The starting design is a nanobody that sits across a largely helical face of the RUN domain of human Pleckstrin homology domain-containing family M member 2, using its three CDR loops and part of its framework. Every structure and outcome here is predicted by a structural model, so the effects are plausible but untested by experiment.

Target sequence: RNHDKVLQRLCEHLDHALLYGLQDLSSGYWVLVVHFTRREAIKQIEVLQHVATNLGRSRAWLYLALNENSLESYLRLFQENLGLLHKYYVKNALVCSHDHLTLFLTLVSGLEFIRFELDLDAP

Starting nanobody: EVQLVESGGGLVQPGGSLTLSCAASGFTFEWYTMAWYRQAPGKKRELVAYIYTSGFDDYMKSVKGRFTISRDNAKNSVYLQMNSLRAEDTAVYYCAADEFLRLDEYWGQGTLVTVSS

Structure prediction before any mutation:
Amino acid sequence: RNHDKVLQRLCEHLDHALLYGLQDLSSGYWVLVVHFTRREAIKQIEVLQHVATNLGRSRAWLYLALNENSLESYLRLFQENLGLLHKYYVKNALVCSHDHLTLFLTLVSGLEFIRFELDLDAP
Amino acid sequence: EVQLVESGGGLVQPGGSLTLSCAASGFTFEWYTMAWYRQAPGKKRELVAYIYTSGFDDYMKSVKGRFTISRDNAKNSVYLQMNSLRAEDTAVYYCAADEFLRLDEYWGQGTLVTVSS
């Protein structure tokens, strides 16, 4: 439907922005975000029945962050921890560029007025 | 029933080209991100390329510039064009589908690609 299509395109764009410039694409951004994510949430994602890849876990994390309206807070942590990001990303990755990450943060801050109810555990 | 059926694998010489196909059925194809993974004997399965529903794609570093993923929603199919093949590309290649909104991952049975003189 049009609503679902818009949501899908938004999530695809957010996913791509976070994947851009990863040194190991197969790892997704999951290997980074576990450093900032509370243990309960990590456990919740790791036990998802239909998610077997780190790319899938990355997307599950993104959905959790959107559902909790916490994506902006994580991006600010990225800004504060660029040394850690360079362990997983090339230097010109979107999340490692001050200007691009600042723009990304501005766009994401506009999402605070949207309530996300994304399903992490599809049948 | 969801099915992903890969085809097009075979034996090819270094520097050669091969096109893999994956025919999908049992789900609404245009809602799925499609991907190719590969697994060489004794190694971890690794993502080769993926393509979003919008048609935007990306690739692992070692294949970028040599491989091209594409999709044809009218035929419920995804393709991997592999050029300038090298011995290290030898692997079983798997088609995968992921409905982005629901985190459902489906896998094919794989097609063997062997790059050898």
């Amino acid at each position: 439907r049009n609503h679902d299509k818009v949501l899908q395109r938004l999530c695809e764009h957010l996913d791509h922005a976070l994947l851009y410039g990863l040194q190991d694409l197969s790892s997704g951004y999951w290997v980074l975000v576990v450093h900032f994510t509370r243990r309960e949430a990590i456990k919740q994602i790791e036990v998802l029945q239909h998610v077997a890849t780190n790319l899938g876990r990355s997307r599950a994390w993104l959905y959790l962050a959107l559902n909790e309206n916490s994506l902006e807070s994580y991006l600010r942590l990225f800004q504060e921890n660029l040394g850690l990001l360079h362990k997983y990303y090339v230097k010109n990755a979107l999340v490692c560029s001050h200007d691009h990450l600042t723009l990304f943060l501005t766009l994401v801050s506009g999402l605070e007025f949207i309530r996300f109810e994304l399903d992490l555990d599809a049948p | 029933e969801v099915q992903l059926v890969e085809s097009g694998g075979g034996l090819v010489q270094p520097g050669g080209s091969l096109t893999l196909s994956c025919a999908a059925s049992g789900f609404t194809f245009e809602w799925y991100t499609m991907a190719w993974y590969r697994q060489a004997p004794g190694k971890k399965r690794e993502l080769v390329a993926y393509i979003y529903t919008s048609g935007f794609d990306d690739y692992m570093k070692s294949v970028k510039g040599r491989f091209t993923i594409s999709r044809d929603n009218a035929k419920n199919s995804v393709y991997l064009q592999m050029n300038s093949l090298r011995a290290e590309d030898t692997a079983v290649y798997y088609c995968a589908a992921d409905e982005f909104l629901r985190l459902d991952e489906y896998w094919g049975q794989g097609t063997l690609v062997t790059v050898s003189s």

Residues are numbered sequentially along each chain, not by an antibody scheme. In CDR1, W31 lies against target D4, K5 and Q8. CDR2 follows the same helix, with Y52 hydrogen-bonding to target D15 and H16, and binder T53 to target E12. Binder L47 and Y50 cover a patch of leucines around target L25. From CDR3, D98 forms a salt bridge with target R59, while F100, L101 and L103 settle around target L7, C11 and Y63.

Round 1 makes the change T33N, and the modelled complex is less stable. Both side chains only graze the target, near its E12. Elsewhere, binder W31 withdraws from target K5 and Q8, and binder Y50 shifts from target L19 toward L55 and R59, so the cost may be indirect. The starting design remains the current lead.

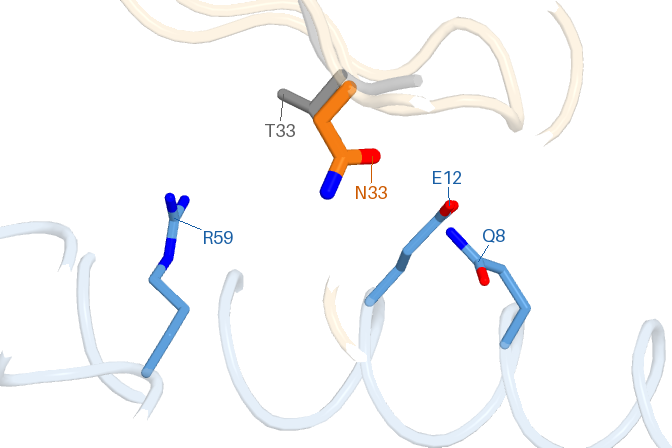
T33N beside target Q8, E12 and R59, with the old side chain gray, the new one orange and target residues blue. Here and below, any dashes link polar atoms that lie close in one sampled model; the text follows the consensus of the predictions, so the two can differ.

Under W31D, in round 2, predicted binding is preserved. The aspartate gives up the tryptophan's broad packing but forms a salt bridge with target K5 and keeps the backbone hydrogen bond to target Q8. Charge pairing seems to compensate for the lost surface. The change is not carried forward.

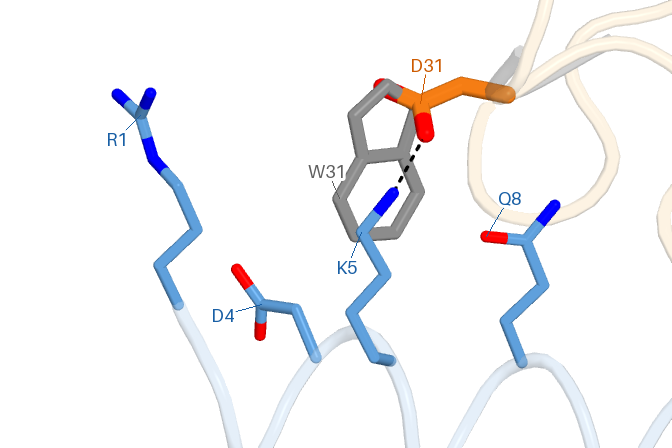
W31D with target D4, K5 and Q8.

Round 3 enters W31Y+Y52R, a predicted regression from the current lead. Y31 touches only target K5. R52 forms a salt bridge with target D15, but loses the tyrosine's hold on target H16 and brings a positive charge close to target R59. That repulsion may contribute, although the effects of the two changes cannot be separated.

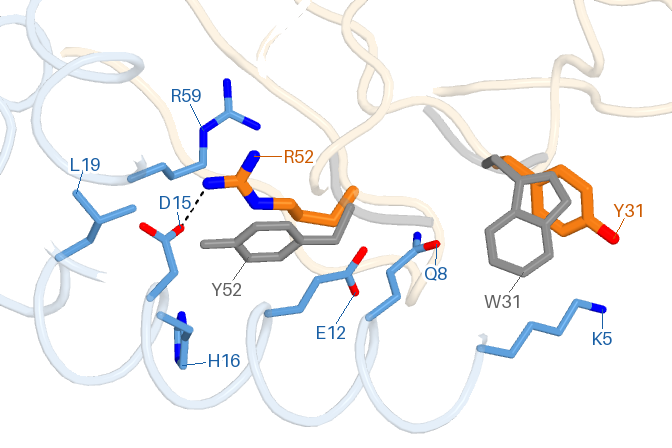
W31Y+Y52R with target K5, Q8, D15, H16 and R59.

In round 4, predicted affinity for the S54D variant stays about the same. The serine rests against target R9, whereas the aspartate sits near the like charge of target E12. New contacts elsewhere, including a salt bridge from binder E30 to target K5, may offset this mismatch. The serine is retained.

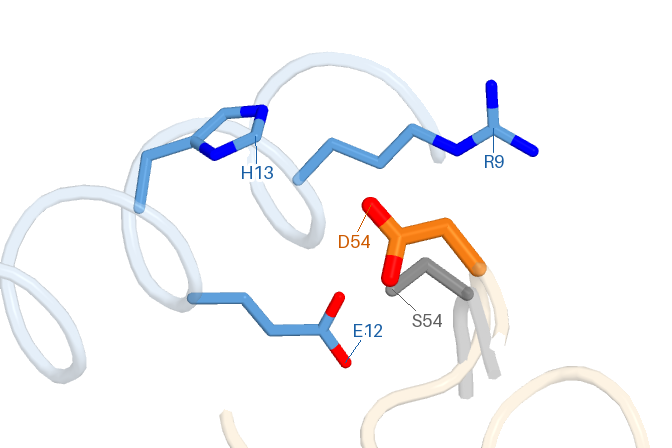
S54D with target R9, E12 and H13.

Following binder T53R, in round 5, the modelled complex is about equally stable. The arginine keeps the backbone hydrogen bond to target E12, loses the side-chain one, and lies near the positive K5 and R9 of the target. Binder S54 takes up hydrogen bonding to E12, perhaps cushioning the change. The current lead stands.

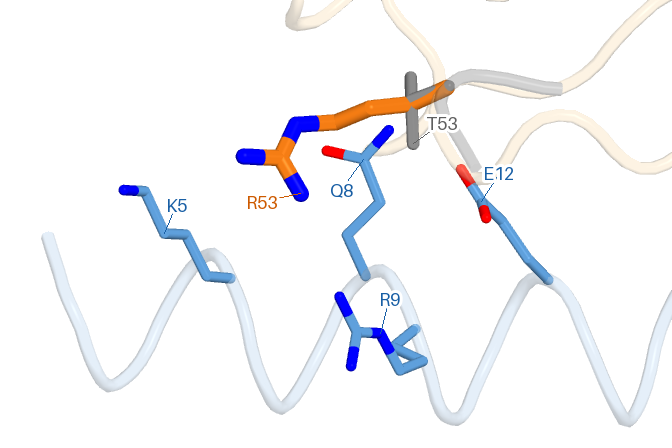
T53R with target K5, R9 and E12.

Under E30Y+F56T, in round 6, binding is expected to be preserved. Y30 makes packing and backbone contacts with target K5, which the glutamate only brushed, and T56 still reaches target H16. Meanwhile, binder F100 loses contacts with target D15, R59 and Y63. Gains and losses appear to balance, and neither change is kept.

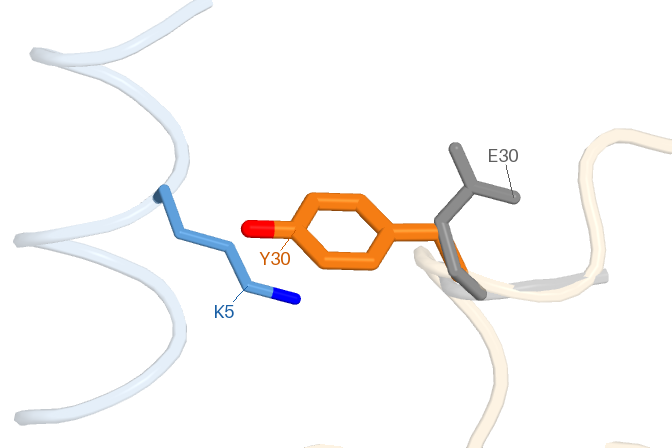
E30Y beside target K5.

Round 7 enters E105F, which is computed to fall behind the current lead. The glutamate hydrogen-bonds to the target's T53 and the backbone of its A52. The phenyl ring cannot replace those bonds and finds no lasting contact of its own, which probably accounts for the loss.

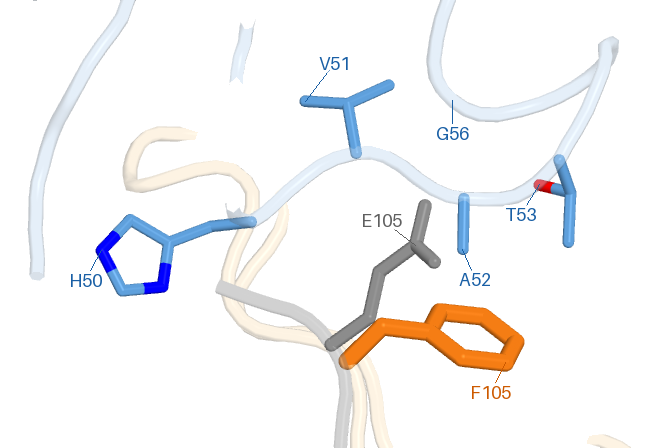
E105F with target A52, T53 and G56.

In round 8, predicted affinity for the Y52K+L101V variant goes down sharply. The changes remove the ring that lay along target E12, D15 and H16 and shorten the side chain that met target D4, L7 and Q8. The variant cannot be placed reliably on the target, so its contacts cannot show which change matters more.

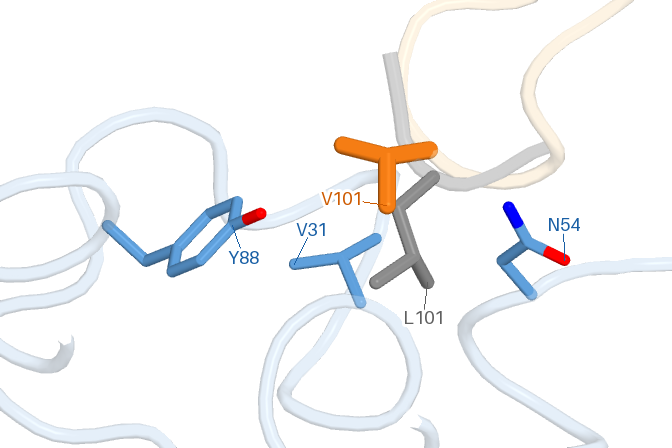
L101V, with the old binder laid onto the new pose and target V31, N54 and Y88 drawn.

Following T33Q+D58R, in round 9, the modelled complex is less stable. Both positions had been marginal; now Q33 hydrogen-bonds to target E12, and R58 reaches target L19 and L25. However, binder Y50 leaves those same leucines, and binder Y52 loses its bond to the backbone of target H16. The new contacts may displace more valuable ones.

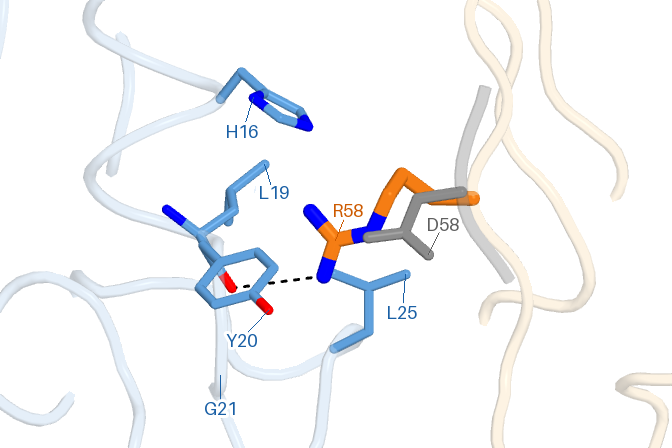
D58R with target H16, L19 and L25.

Under D104R, in round 10, predicted binding is greatly improved. The aspartate only skimmed the target loop residues H50, A122 and P123. The arginine lies against that histidine and hydrogen-bonds to the backbone of the proline, suggesting that this site rewards a long side chain able to donate hydrogen bonds. This variant becomes the current lead.

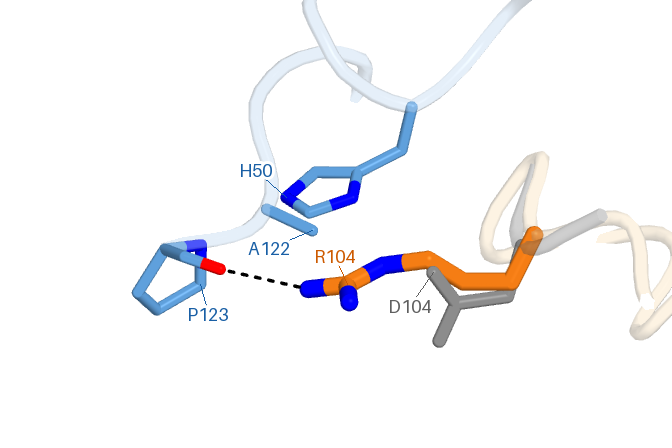
D104R with target H50, A122 and P123.

Round 11 enters E30S, which is predicted to be about level with the current lead. In that lead, E30 forms a salt bridge with target K5, while the serine has no lasting partner. The bridge may contribute little, or new hydrogen bonds elsewhere to target E12 and H16 may replace it. E30 stays.

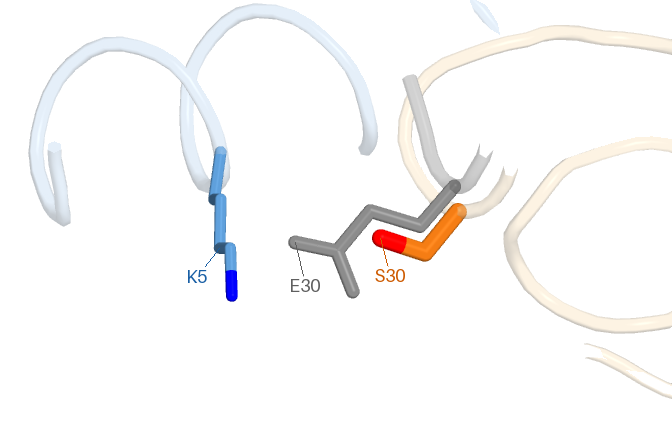
E30S beside target K5.

In round 12, predicted affinity for the Y50W+L101M variant goes down. W50 still covers target L19 and L25, and M101 adds target Y63 to the leucine's contacts, so the local contacts do not explain the result. Binder L47 loses its packing against target L25 and S26, possibly a sign of a disturbed fit.

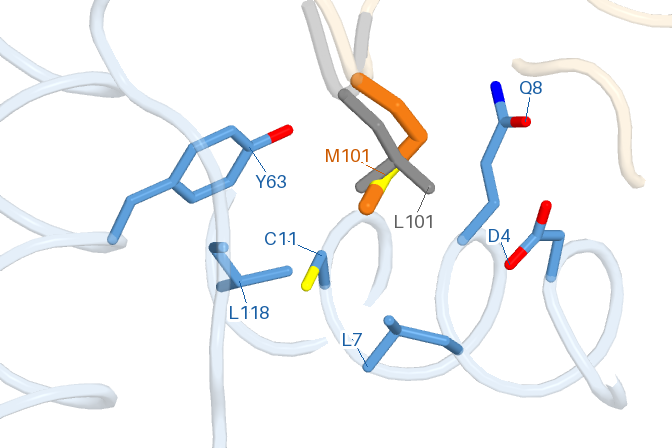
L101M with target L7, Q8, C11 and Y63.

Following E105W, in round 13, the modelled complex is more stable. The glutamate's hydrogen bonds to target A52 and T53 give way to packing against target G56, and binder R104 gains a hydrogen bond to target H50. Glycine leaves a helix surface open, which may suit a broad indole ring. Phenylalanine found no such contact, but it is smaller and was tried before D104R. E105W joins the current lead.

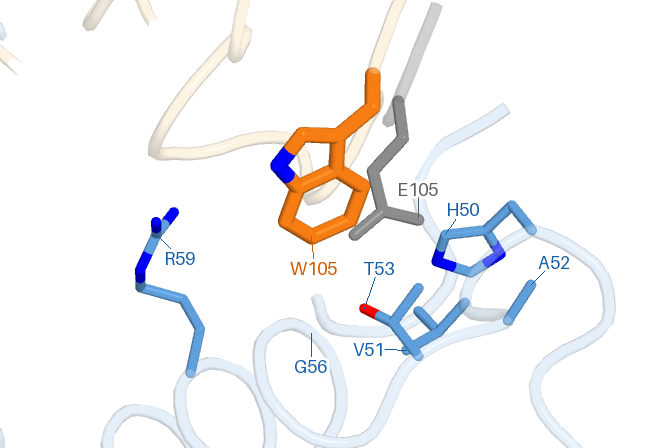
E105W with target H50, A52, T53 and G56.

Under W31D+T53D, in round 14, predicted binding is slightly improved. D31 replaces packing against target K5 with a salt bridge, and D53 leaves target E12 to pair with target K5 and R9. Acidic side chains plausibly complement this basic stretch of helix. W31D alone was neutral in an earlier background, and T53D is untested alone, so the credit belongs to the pair. Both are carried forward.

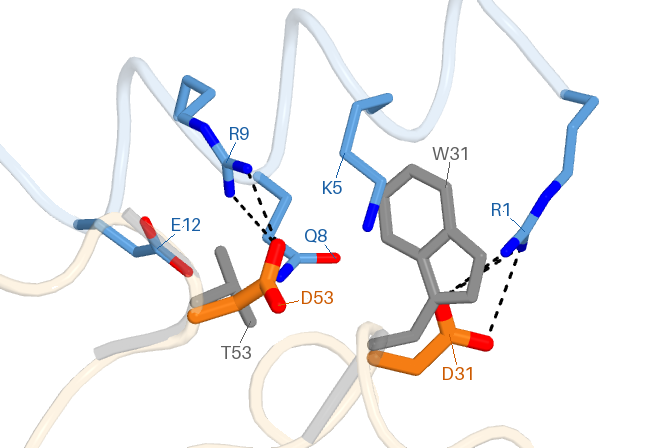
W31D+T53D with target K5, Q8, R9 and E12.

Round 15 enters R102M, with essentially no predicted difference from the current lead. A hydrogen bond to the backbone of target P123 is exchanged for packing against the neighbouring A122. This target loop seems to accept either kind of contact, and the arginine is retained.

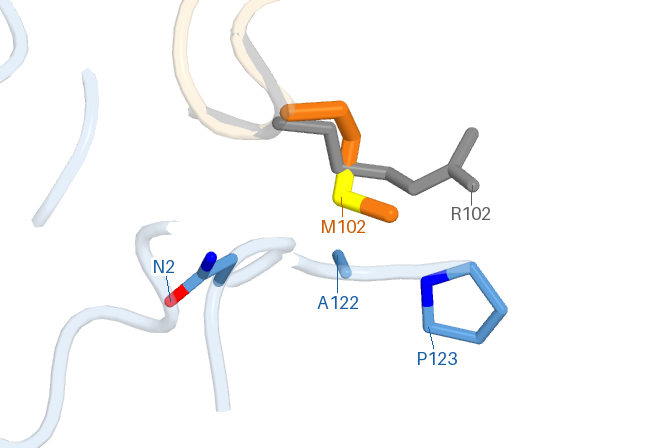
R102M with target N2, A122 and P123.

In round 16, predicted affinity for the Y50W+L101Y variant falls steeply. The original side chains fit against target L19 and L25 and against target L7 and Q8, respectively. Enlarging both may crowd the interface, but the variant has no dependable modelled position in which to check this.

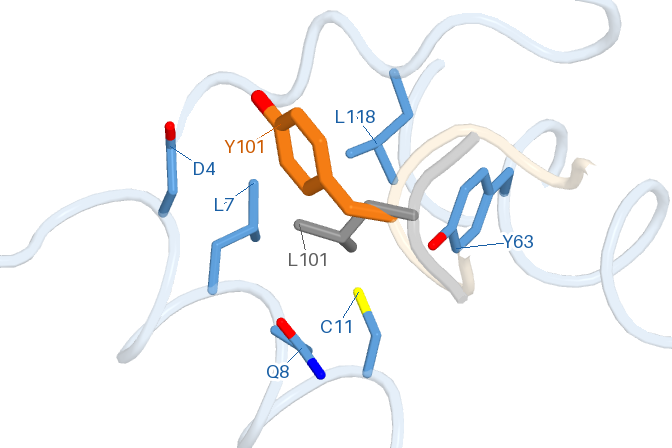
L101Y with target L7, Q8, C11 and Y63.

Following D53L+F56H, in round 17, the modelled complex is less stable. L53 touches target Q8 and E12 but cannot keep the salt bridges to target K5 and R9. H56 meets only target H16, where the phenylalanine also covered target H13. Either loss could contribute, and both changes are set aside.

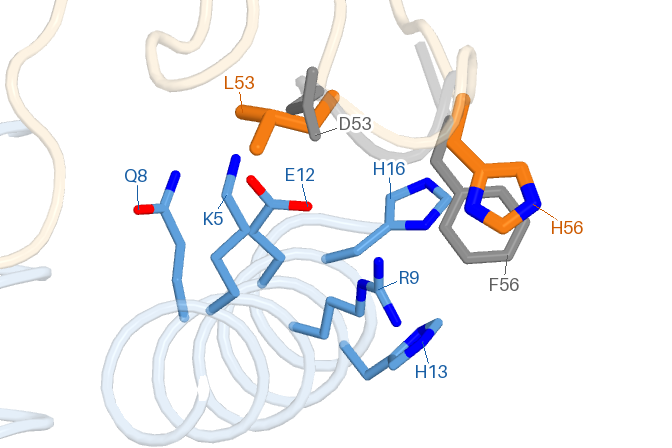
D53L+F56H with target K5, R9, E12, H13 and H16.

Under D98W, in round 18, predicted binding is severely impaired. A bulky neutral ring replaces the carboxylate that paired with target R59, and no trustworthy arrangement of the complex emerges. The lost salt bridge, steric crowding or both are likely causes.

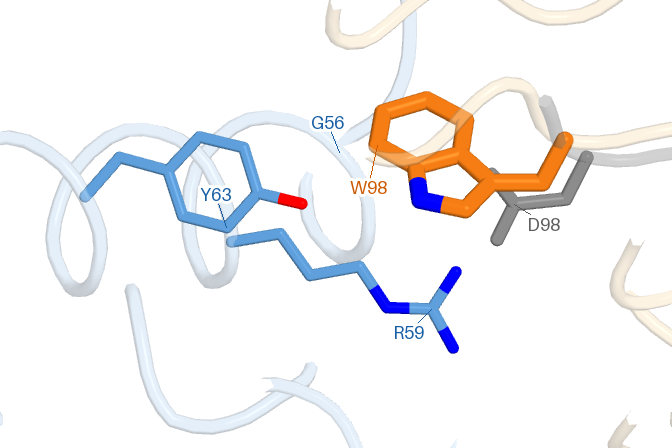
D98W with target G56, R59 and Y63.

The best design in the series carries W31D+T53D+D104R+E105W. Its interface is modelled with confidence, and it is predicted to bind far better than the starting nanobody.

Final sequence: EVQLVESGGGLVQPGGSLTLSCAASGFTFEDYTMAWYRQAPGKKRELVAYIYDSGFDDYMKSVKGRFTISRDNAKNSVYLQMNSLRAEDTAVYYCAADEFLRLRWYWGQGTLVTVSS

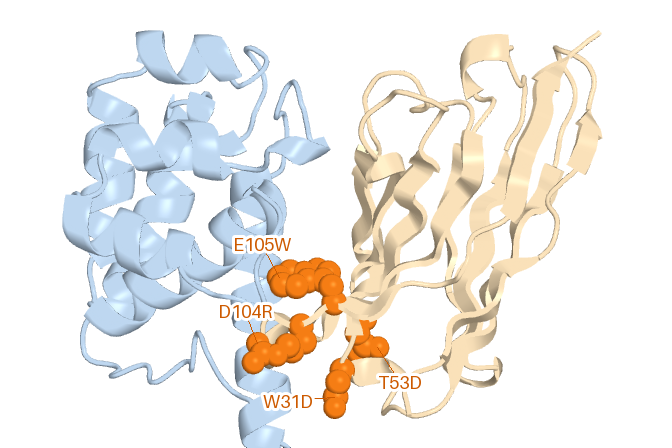
The whole final complex, with the target pale blue, the binder pale orange and the side chains that differ from the start as orange spheres.

Against this target, the predictions favor a binder that keeps its central contacts and extends the reach of CDR3. The clearest gains come from arginine at binder position 104, reaching the target loops around H50 and A122, and, alongside it, tryptophan at 105, lying over target G56. Aspartates at binder positions 31 and 53 together add a smaller benefit opposite target K5 and R9, although that patch also tolerates arginine at 53.

At the centre, they favor a short acidic side chain at binder position 98 for target R59, tyrosine at 52 for target D15 and H16, and the existing L47 and Y50 for the target's leucine patch. Binder F100, L101 and L103 supply hydrophobic packing against the helices. The case for L47, F100 and L103 rests on contacts alone, and Y50, Y52 and L101 are changed only in pairs. Binder positions 30, 54 and 102 appear more forgiving.

The predictions disfavor a bulky neutral residue in place of binder D98, simultaneous changes to larger or longer side chains at 50 and 101, and the variants with a basic residue at 52 or an amide at 33. Added contacts alone are a poor guide, since several variants gain them while loosening established packing and are predicted to bind less well.